Designing a minibinder against a Paenibacillus DUF3168 protein

The target was a DUF3168 domain-containing protein from Paenibacillus, possibly a single domain of the full protein.

Target sequence: MLIDLKPTITQALRNNSALVLLLGGKYVWPEVSPDALKLTYITFFELVNFDKLYASDVALNSEIHFQVDIWTPGNTGPIAQEVNKTMEEIGFTRSGSNDLFEKETKTYHKVLRYKTIKYGS

The site spanned several strands and their adjoining loops. It included aromatic and aliphatic target residues such as Phe45, Leu47, Val48, Phe50, Trp71 and Leu100, along with charged ones such as Glu31, Glu102, Glu104 and Arg113. The binder was an 81-residue, three-helix protein that met this surface mainly through helix 1.

Starting binder sequence: SAKKLIRRQKFRRHYGQFEFLLEAYKRRKREGASDGELFFLIKLQIKFLFKMLKEILKDPDGDEDLLEYLIDAIGDFVDAL

Predicted complex (target, then binder):
């Protein structure tokens, strides 16, 4: 079964008013930000969907994984807290995180990884 | 520029997919399993990263820090074998 959770995640994050306040607007996009000038924003993308990755034959329990990327020259902590709250509310479990700094843009980058399990049988 | 932003975001997306697949492969090895499909997909992601790097290097505004990520990815993959 093909499941696309991108609209669900987009809507949920954009409807978190505390998160929207921290971002200064609904700056949450699937895949790629269209706004090259906005410095504080969120993108997210499907890392894997194991049902799609297994070749050929048997529908298994699906693990669907997403990565949420927070970009800001400021503090990622409060933003990450609100992302985590919303992702858990919509049925995801956080599976990892990482902190990076982009030298070229002087931007902090927080990676949050989430999973959910869907039963395909 | 907007072009550079989009290019960097695409590279980091594929790099994130590589990192995830590699960690899944390592986890299955720790559990005593070998997964040829995960190994194949990791190889494919590395090929995508090389393709993207080739396009980056054609541009005078190339992102040399992305080259460092790719070198690290190759090293991490080799270390996981």
């Amino acid at each position: 079964m093909l499941i696309d959770l991108k609209p669900t995640i987009t809507q949920a994050l954009r409807n978190n008013s505390a998160l929207v306040l921290l971002l200064g607007g609904k700056y949450v996009w699937p895949e790629v930000s269209p706004d090259a000038l906005k410095l504080t924003y969120i993108t997210f993308f499907e890392l894997v969907n194991f049902d799609k990755l297994y070749a050929s034959d048997v529908a298994l329990n699906s693990e669907i994984h997403f990565q949420v990327d927070i970009w800001t020259p400021g503090n990622t902590g409060p933003i990450a807290q609100e992302v985590n709250k919303t992702m858990e509310e919509i049925g995801f479990t956080r599976s990892g995180s990482n902190d990076l700094f982009e030298k070229e843009t002087k931007t902090y980058h927080k990676v949050l990884r989430y999973k959910t399990i869907k039963y395909g049988s | 520029s907007a072009k550079k932003l989009i290019r960097r975001q695409k590279f980091r997306r594929h790099y994130g997919q590589f990192e995830f697949l590699l960690e899944a492969y390592k986890r299955r090895k720790r559990e005593g399993a070998s997964d040829g499909e995960l190994f194949f997909l990791i190889k494919l992601q590395i090929k995508f990263l090389f393709k993207m790097l080739k396009e980056i290097l054609k541009d005078p505004d190339g992102d040399e820090d992305l080259l460092e990520y790719l070198i690290d990815a190759i090293g991490d993959f080799v270390d996981a074998l």

All structures and binding outcomes here were computational estimates, and none was measured. Each variant was built from and compared with the best design up to that point, called the working design.

1. Entry for Phe20Ala, in helix 1. Predicted outcome: loss of affinity. Binder Phe20 had rested against target Leu47, Val48, Phe50 and His65. With alanine there, the complex could not be modelled reliably, but a methyl group was probably too small to cover this largely nonpolar patch. Phe20 stayed.

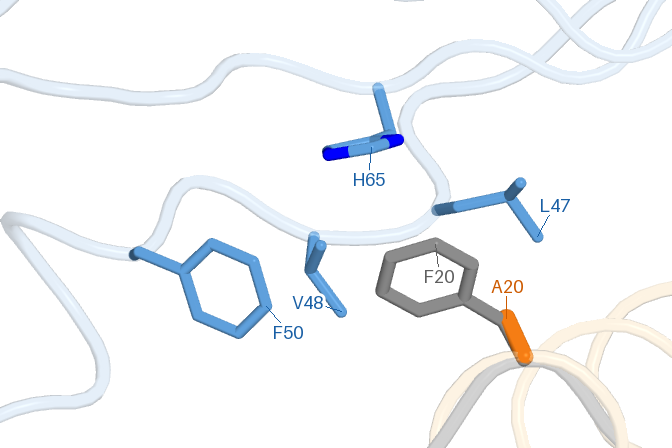
Phe20Ala laid onto the earlier design's pose, with the old side chain in gray, the new one in orange and target Leu47, Val48, Phe50 and His65 in blue. These views use one predicted model apiece and draw its polar contacts as dashes; a bond that most other predictions lack is treated as absent in the text.

2. Once Leu44Ala in helix 2 and Tyr69Met in helix 3 were made, the predicted interaction was undermined. Binder Leu44 had made no consistent target contact, and Tyr69 had only grazed target Leu100. The variant gave no dependable pose, so contacts did not explain the loss. Poorer packing within the binder was one possibility. Neither edit was kept.

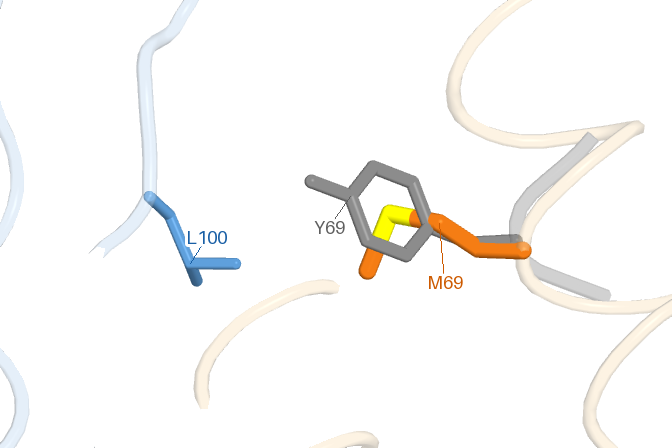
Tyr69Met laid onto the earlier design's pose, beside target Leu100.

3. For Arg12His with Arg28Ile, both in helix 1, predicted binding improved greatly. Binder Arg12 had lain against target Trp71 and Glu102, forming a salt bridge with the latter. Histidine kept both neighbours, hydrogen-bonded to Glu102 and also packed against target His109. Binder position 28 merely traded a glancing contact with target Tyr54 for one with Leu60. Elsewhere, binder Arg13 and Gln17 gained hydrogen bonds to the target backbone. The contacts suggested that a ring suited position 12, though the edits were not tested separately. Both entered the working design.

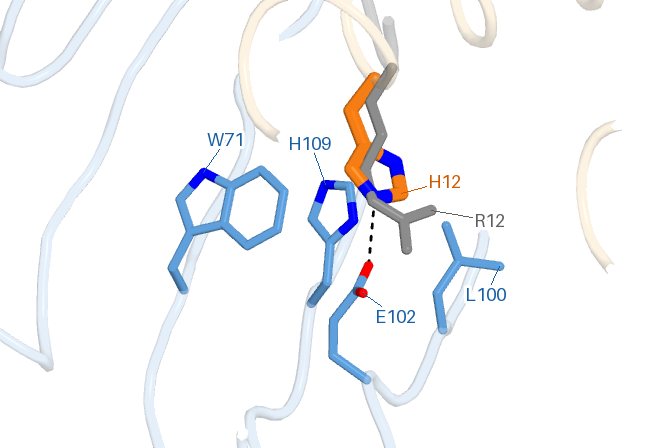
Arg12His among target Trp71, Leu100, Glu102 and His109.

4. Leu41Ile, in helix 2, was expected to come out ahead of the working design if tested. Leucine had packed against target Phe50, whereas isoleucine only brushed it, so the contacts did not account for the gain. The edit, which moved the side chain's branch point while preserving its size and nonpolar character, was carried forward.

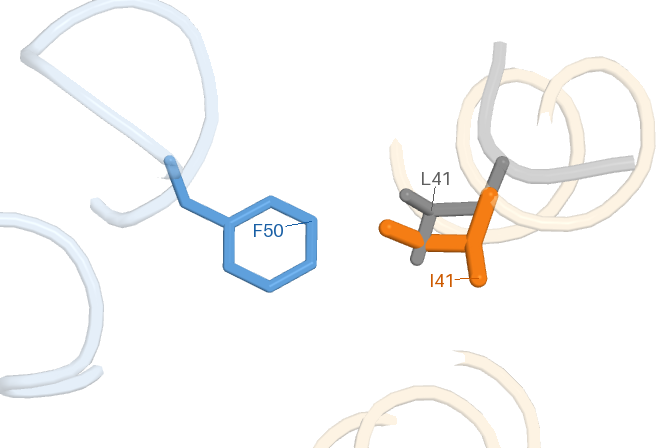
Leu41Ile beside target Phe50.

5. Entry for His12Lys. Predicted outcome: a large loss of affinity. Lysine formed a salt bridge with target Glu102 in place of histidine's hydrogen bond, but gave up the packing against target Trp71 and His109. Binder Arg13 also lost its bonds to target Glu31. Charge pairing apparently could not replace a flat side chain among these rings, and His12 was retained.

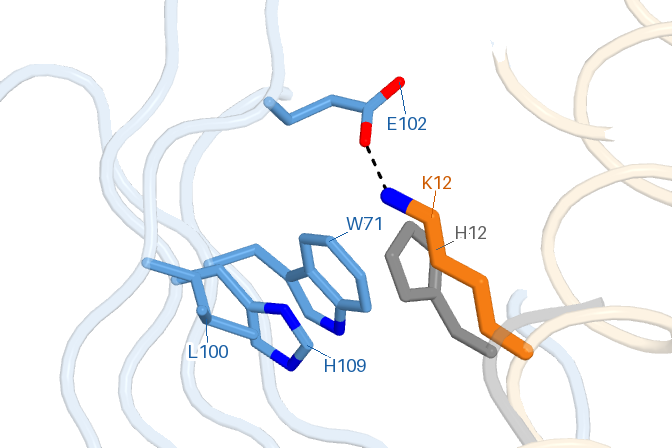
His12Lys with target Trp71, Leu100, Glu102 and His109.

6. Once Arg13Gly was made in helix 1, the modelled interaction was severely weakened. Arginine had packed against target Glu31 and Phe45, forming both a salt bridge and a backbone hydrogen bond with Glu31. Glycine left only a faint contact with Phe45, and its flexibility may also have loosened the helix. The edit was dropped.

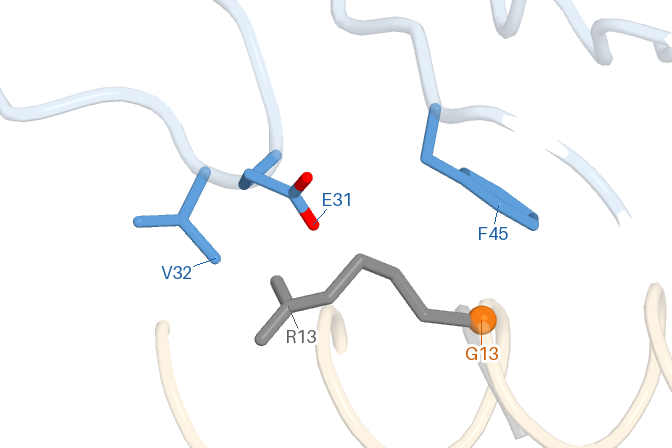
Arg13Gly near target Glu31, Val32 and Phe45.

7. In the case of Gly16Met, in helix 1, predicted binding worsened sharply. Glycine had sat just within reach of target Phe45, Leu47, Gln67 and Arg113. Methionine packed against Phe45 and Gln67, but the binder shifted, and its Gln9, His12 and Arg13 lost hydrogen bonds to the target. The helix probably lay too close here to accommodate a long side chain. Gly16 stayed.

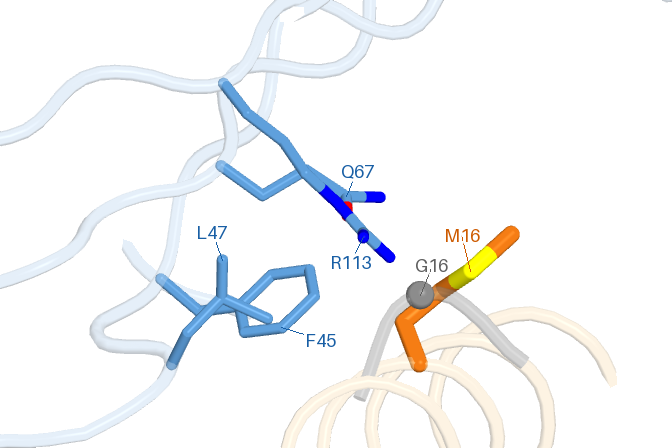
Gly16Met facing target Phe45, Leu47, Gln67 and Arg113.

8. If tested, Arg8Lys in helix 1 was expected to finish about level with the working design. Arginine had formed salt bridges with target Glu102 and Glu104, while lysine kept the one to Glu102. Either positive side chain seemed adequate beside this acidic stretch. The working design kept Arg8.

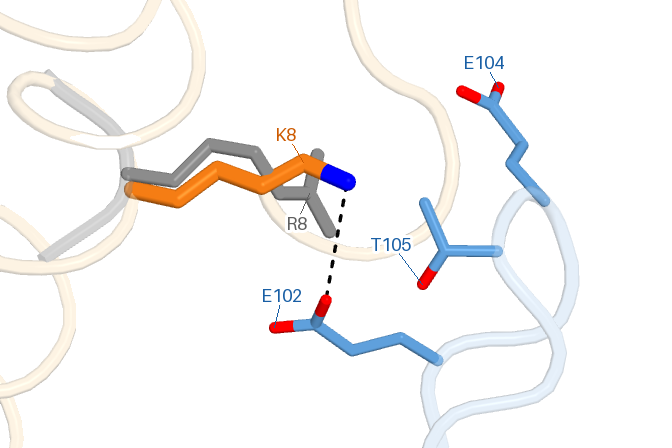
Arg8Lys beside target Glu102, Glu104 and Thr105.

9. Entry for Glu19Ile with Phe20Leu, both in helix 1. Predicted outcome: a large drop in affinity. Binder Glu19 had hydrogen-bonded to target Asn98 and paired with Arg113, whereas isoleucine found no lasting partner. Leucine still met target Leu47, Phe50 and His65 but no longer Val48, and the pose moved. Lost polar bonds, reduced nonpolar coverage or both could have been responsible. Both edits were discarded.

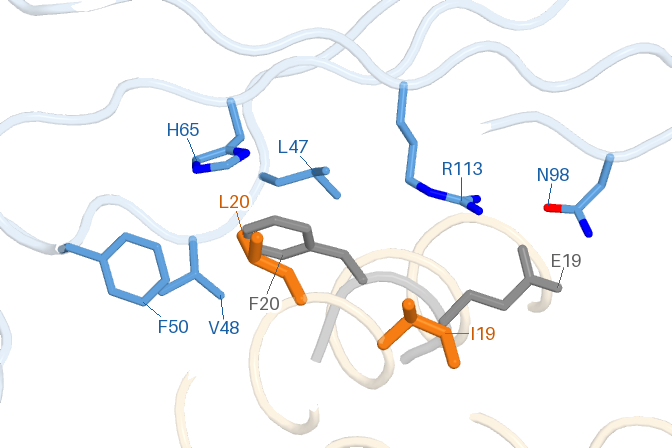
Phe20Leu and Glu19Ile with target Leu47, Val48, Phe50, His65, Asn98 and Arg113.

10. Once Tyr15Gly and Gln17Leu were made in helix 1, the computed interaction was much weaker. Glycine lost the tyrosine's contact with target Leu100. Binder Gln17 had packed against target Phe45 and Leu47 and hydrogen-bonded to the backbone of Glu46 and Val48. Leucine, lacking the side-chain amide, kept only the Leu47 contact. The cost could not be assigned to either edit alone, and neither was kept.

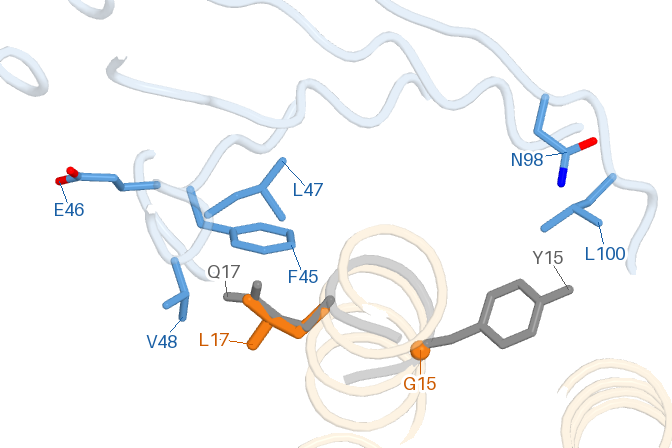
Gln17Leu and Tyr15Gly with target Phe45, Glu46, Leu47, Val48, Asn98 and Leu100.

11. For Glu19Asn in helix 1 with Asp65Tyr in helix 3, predicted binding roughly held. Asparagine gave up the bonds to target Asn98 and Arg113. Binder Asp65 had hydrogen-bonded to the backbone of target Lys103 and Glu104, but sat near the like charges of Glu102 and Glu104. Tyrosine instead packed against Lys103 and Glu104. Relief of repulsion may have offset the lost bonds, or neither position mattered much. The working design was unchanged.

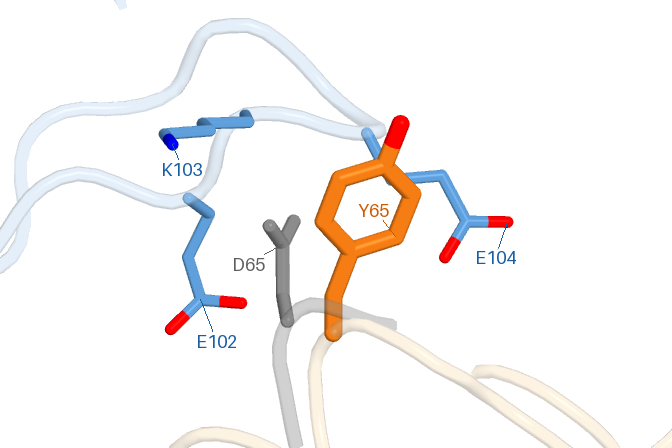
Asp65Tyr beside target Glu102, Lys103 and Glu104.

12. His12Trp was predicted to come out ahead of the working design. Like histidine, tryptophan packed against target Trp71 and His109 and hydrogen-bonded to Glu102, but it also reached Leu100. Contacts near the binder's start rearranged, with gains at target Glu102 and Glu104 and losses at Val32, Ser33 and Ala36. The larger ring probably covered more of the site while still offering a hydrogen-bond donor. Trp12 was carried forward.

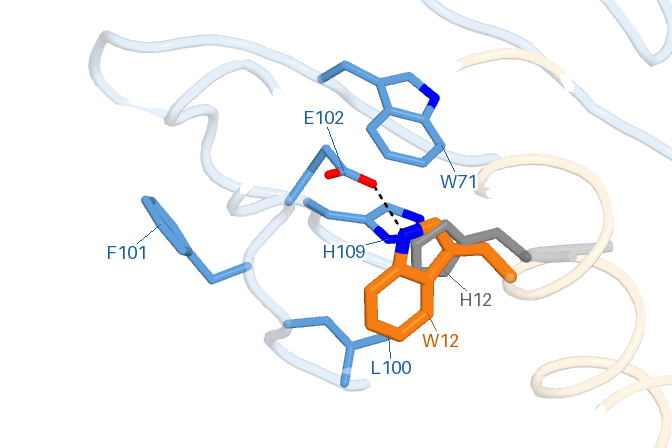
His12Trp among target Trp71, Leu100, Phe101, Glu102 and His109.

13. Entry for Ile41Thr. Predicted outcome: a large loss of affinity. In the current working design, binder Ile41 packed against target Phe50, and threonine did too, so that contact alone did not explain the result. More distant contacts changed around binder Ser1 and Leu5. A smaller, polar side chain may have been a poor neighbour for the phenyl ring. Ile41 stayed.

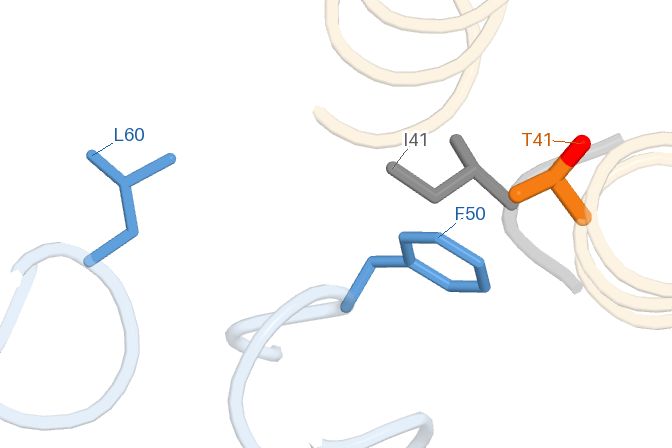
Ile41Thr near target Phe50 and Leu60.

14. Once Gly16Tyr was made, the predicted interaction was badly undermined. Where glycine had only skimmed the surface, tyrosine pressed against target Gln67, Leu100 and Val111. However, binder Trp12 lost its packing with target Trp71 and His109, and binder Arg13 lost its hydrogen bond to the target backbone. As with methionine, added bulk seemed to displace more valuable contacts. The edit was dropped.

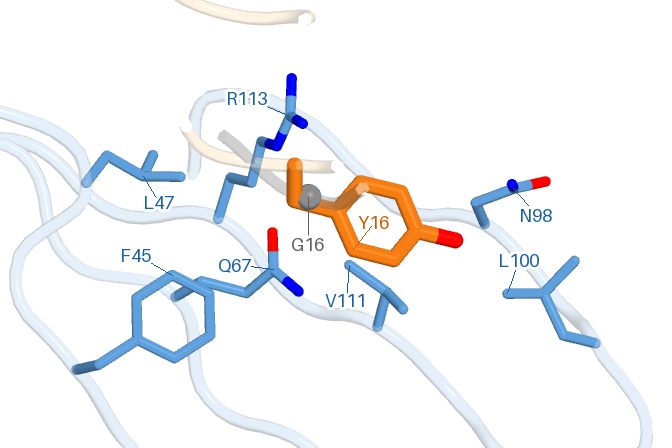
Gly16Tyr facing target Phe45, Leu47, Gln67, Asn98, Leu100, Val111 and Arg113.

15. With Phe20Glu, modelled binding worsened greatly. Glutamate hydrogen-bonded to target His65 and Ser95 and formed a salt bridge with Arg113, but lost the phenylalanine's packing against Val48 and Phe50. Binder Trp12 also came away from target Trp71. The new polar bonds probably could not repay the cost of placing a charge on a nonpolar patch. Phe20 was retained.

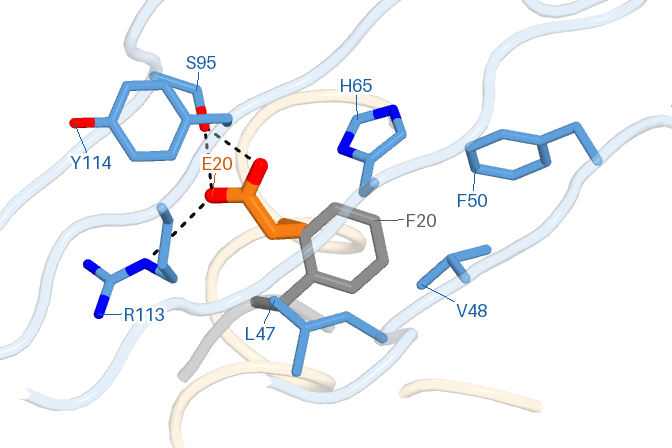
Phe20Glu with target Leu47, Val48, Phe50, His65, Ser95 and Arg113.

16. If tested together, Lys4Gln and Leu5Lys, early in helix 1, were expected to fall behind the working design. Glutamine lost the salt bridge from binder Lys4 to target Glu104. Binder Leu5 had packed against target Glu102 and Thr105, whereas lysine met Ala36 and Tyr41 and hydrogen-bonded to the backbone of Asp35 and Lys38. A looser hold around the target's acidic loop was a plausible cause, to which either edit could have contributed. Neither was kept.

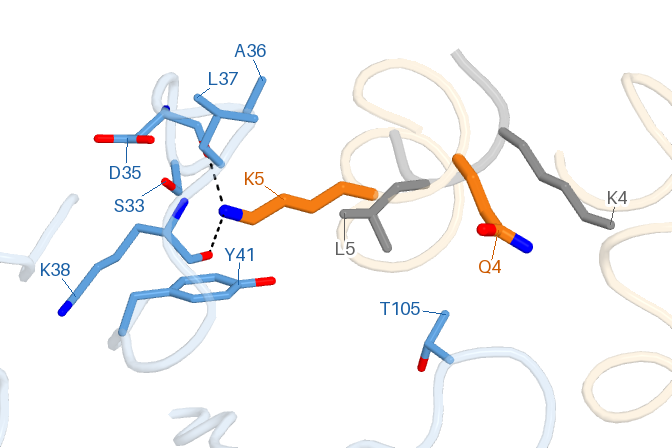
Leu5Lys and Lys4Gln with target Ser33, Asp35, Ala36, Lys38, Tyr41 and Thr105.

17. Entry for Gln17Trp. Predicted outcome: a steep fall in affinity. Tryptophan lay against target Leu47 and Val48 but lost the glutamine's contact with Phe45 and its hydrogen bonds to the backbone of Glu46 and Val48. The pose also shifted, suggesting that the compact amide had helped hold helix 1 in register. Gln17 stayed.

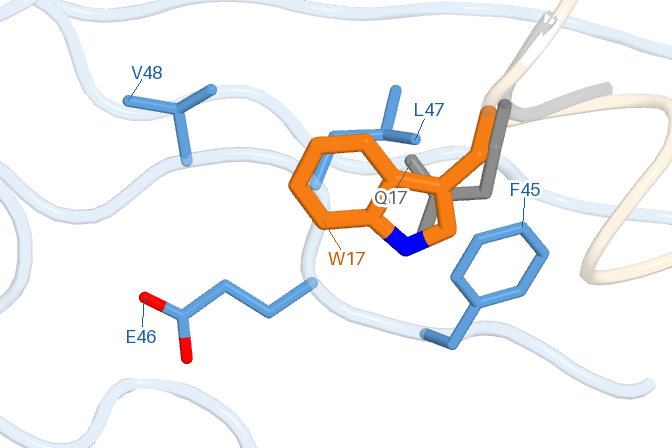
Gln17Trp beside target Phe45, Glu46, Leu47 and Val48.

18. Once Leu5Val and Arg27Glu were made in helix 1, the predicted interaction was weakened. Valine lost the leucine's packing against target Glu102 and Thr105 and only grazed Ala36 and Tyr41. Binder Arg27 had formed a salt bridge with target Glu63, despite lying near the positive Lys115, while glutamate made no stable contact. Either loss could have mattered, and both edits were set aside.

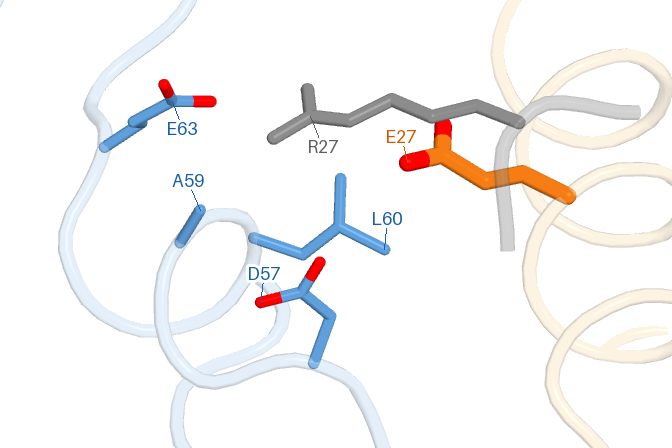
Arg27Glu near target Asp57, Ala59, Leu60 and Glu63.

The best design overall differed from the start by Arg12Trp, Arg28Ile and Leu41Ile. It was predicted to bind far better than the starting design, and its interface was modelled with confidence.

Final binder sequence: SAKKLIRRQKFWRHYGQFEFLLEAYKRIKREGASDGELFFIIKLQIKFLFKMLKEILKDPDGDEDLLEYLIDAIGDFVDAL

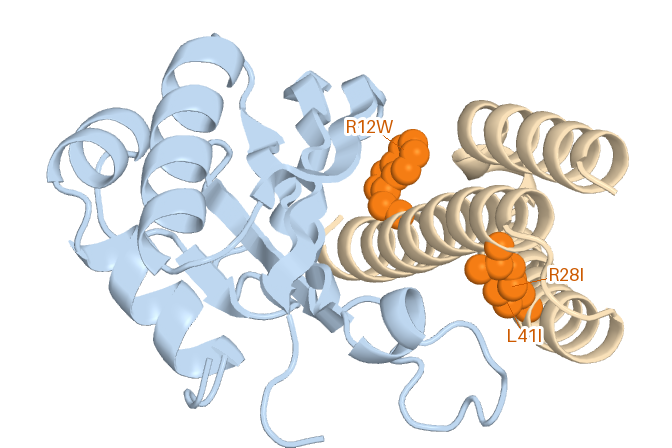
The final complex, with the target in pale blue, the binder in pale orange and the side chains that differ from the start as orange spheres.

The predictions favored an interface carried by binder helix 1, with aromatic anchors at positions 12 and 20. At 12, they preferred a ring able to donate a hydrogen bond to target Glu102, with tryptophan the best tried against target Trp71, Leu100 and His109. At 20, they favored phenylalanine over the patch formed by target Leu47, Val48, Phe50 and His65. Between these anchors, binder Arg13 and Gln17 bonded to the target backbone, and Gly16 appeared to allow a close approach. On helix 2, isoleucine was the preferred residue at 41, beside target Phe50.

At the edges, binder position 8 accepted arginine or lysine near the target's acidic residues. Support for binder Lys4, Leu5, Tyr15 and Arg27 came only from paired edits, and the separate contributions of Glu19 and Ile28 remained unresolved. The predictions argued against bulk at binder position 16, lysine at 12, glycine at 13, a hydrophobic replacement at 17, a tiny or acidic residue at 20 and threonine at 41. New contacts tended not to help when they came at the expense of the central packing and backbone hydrogen bonds.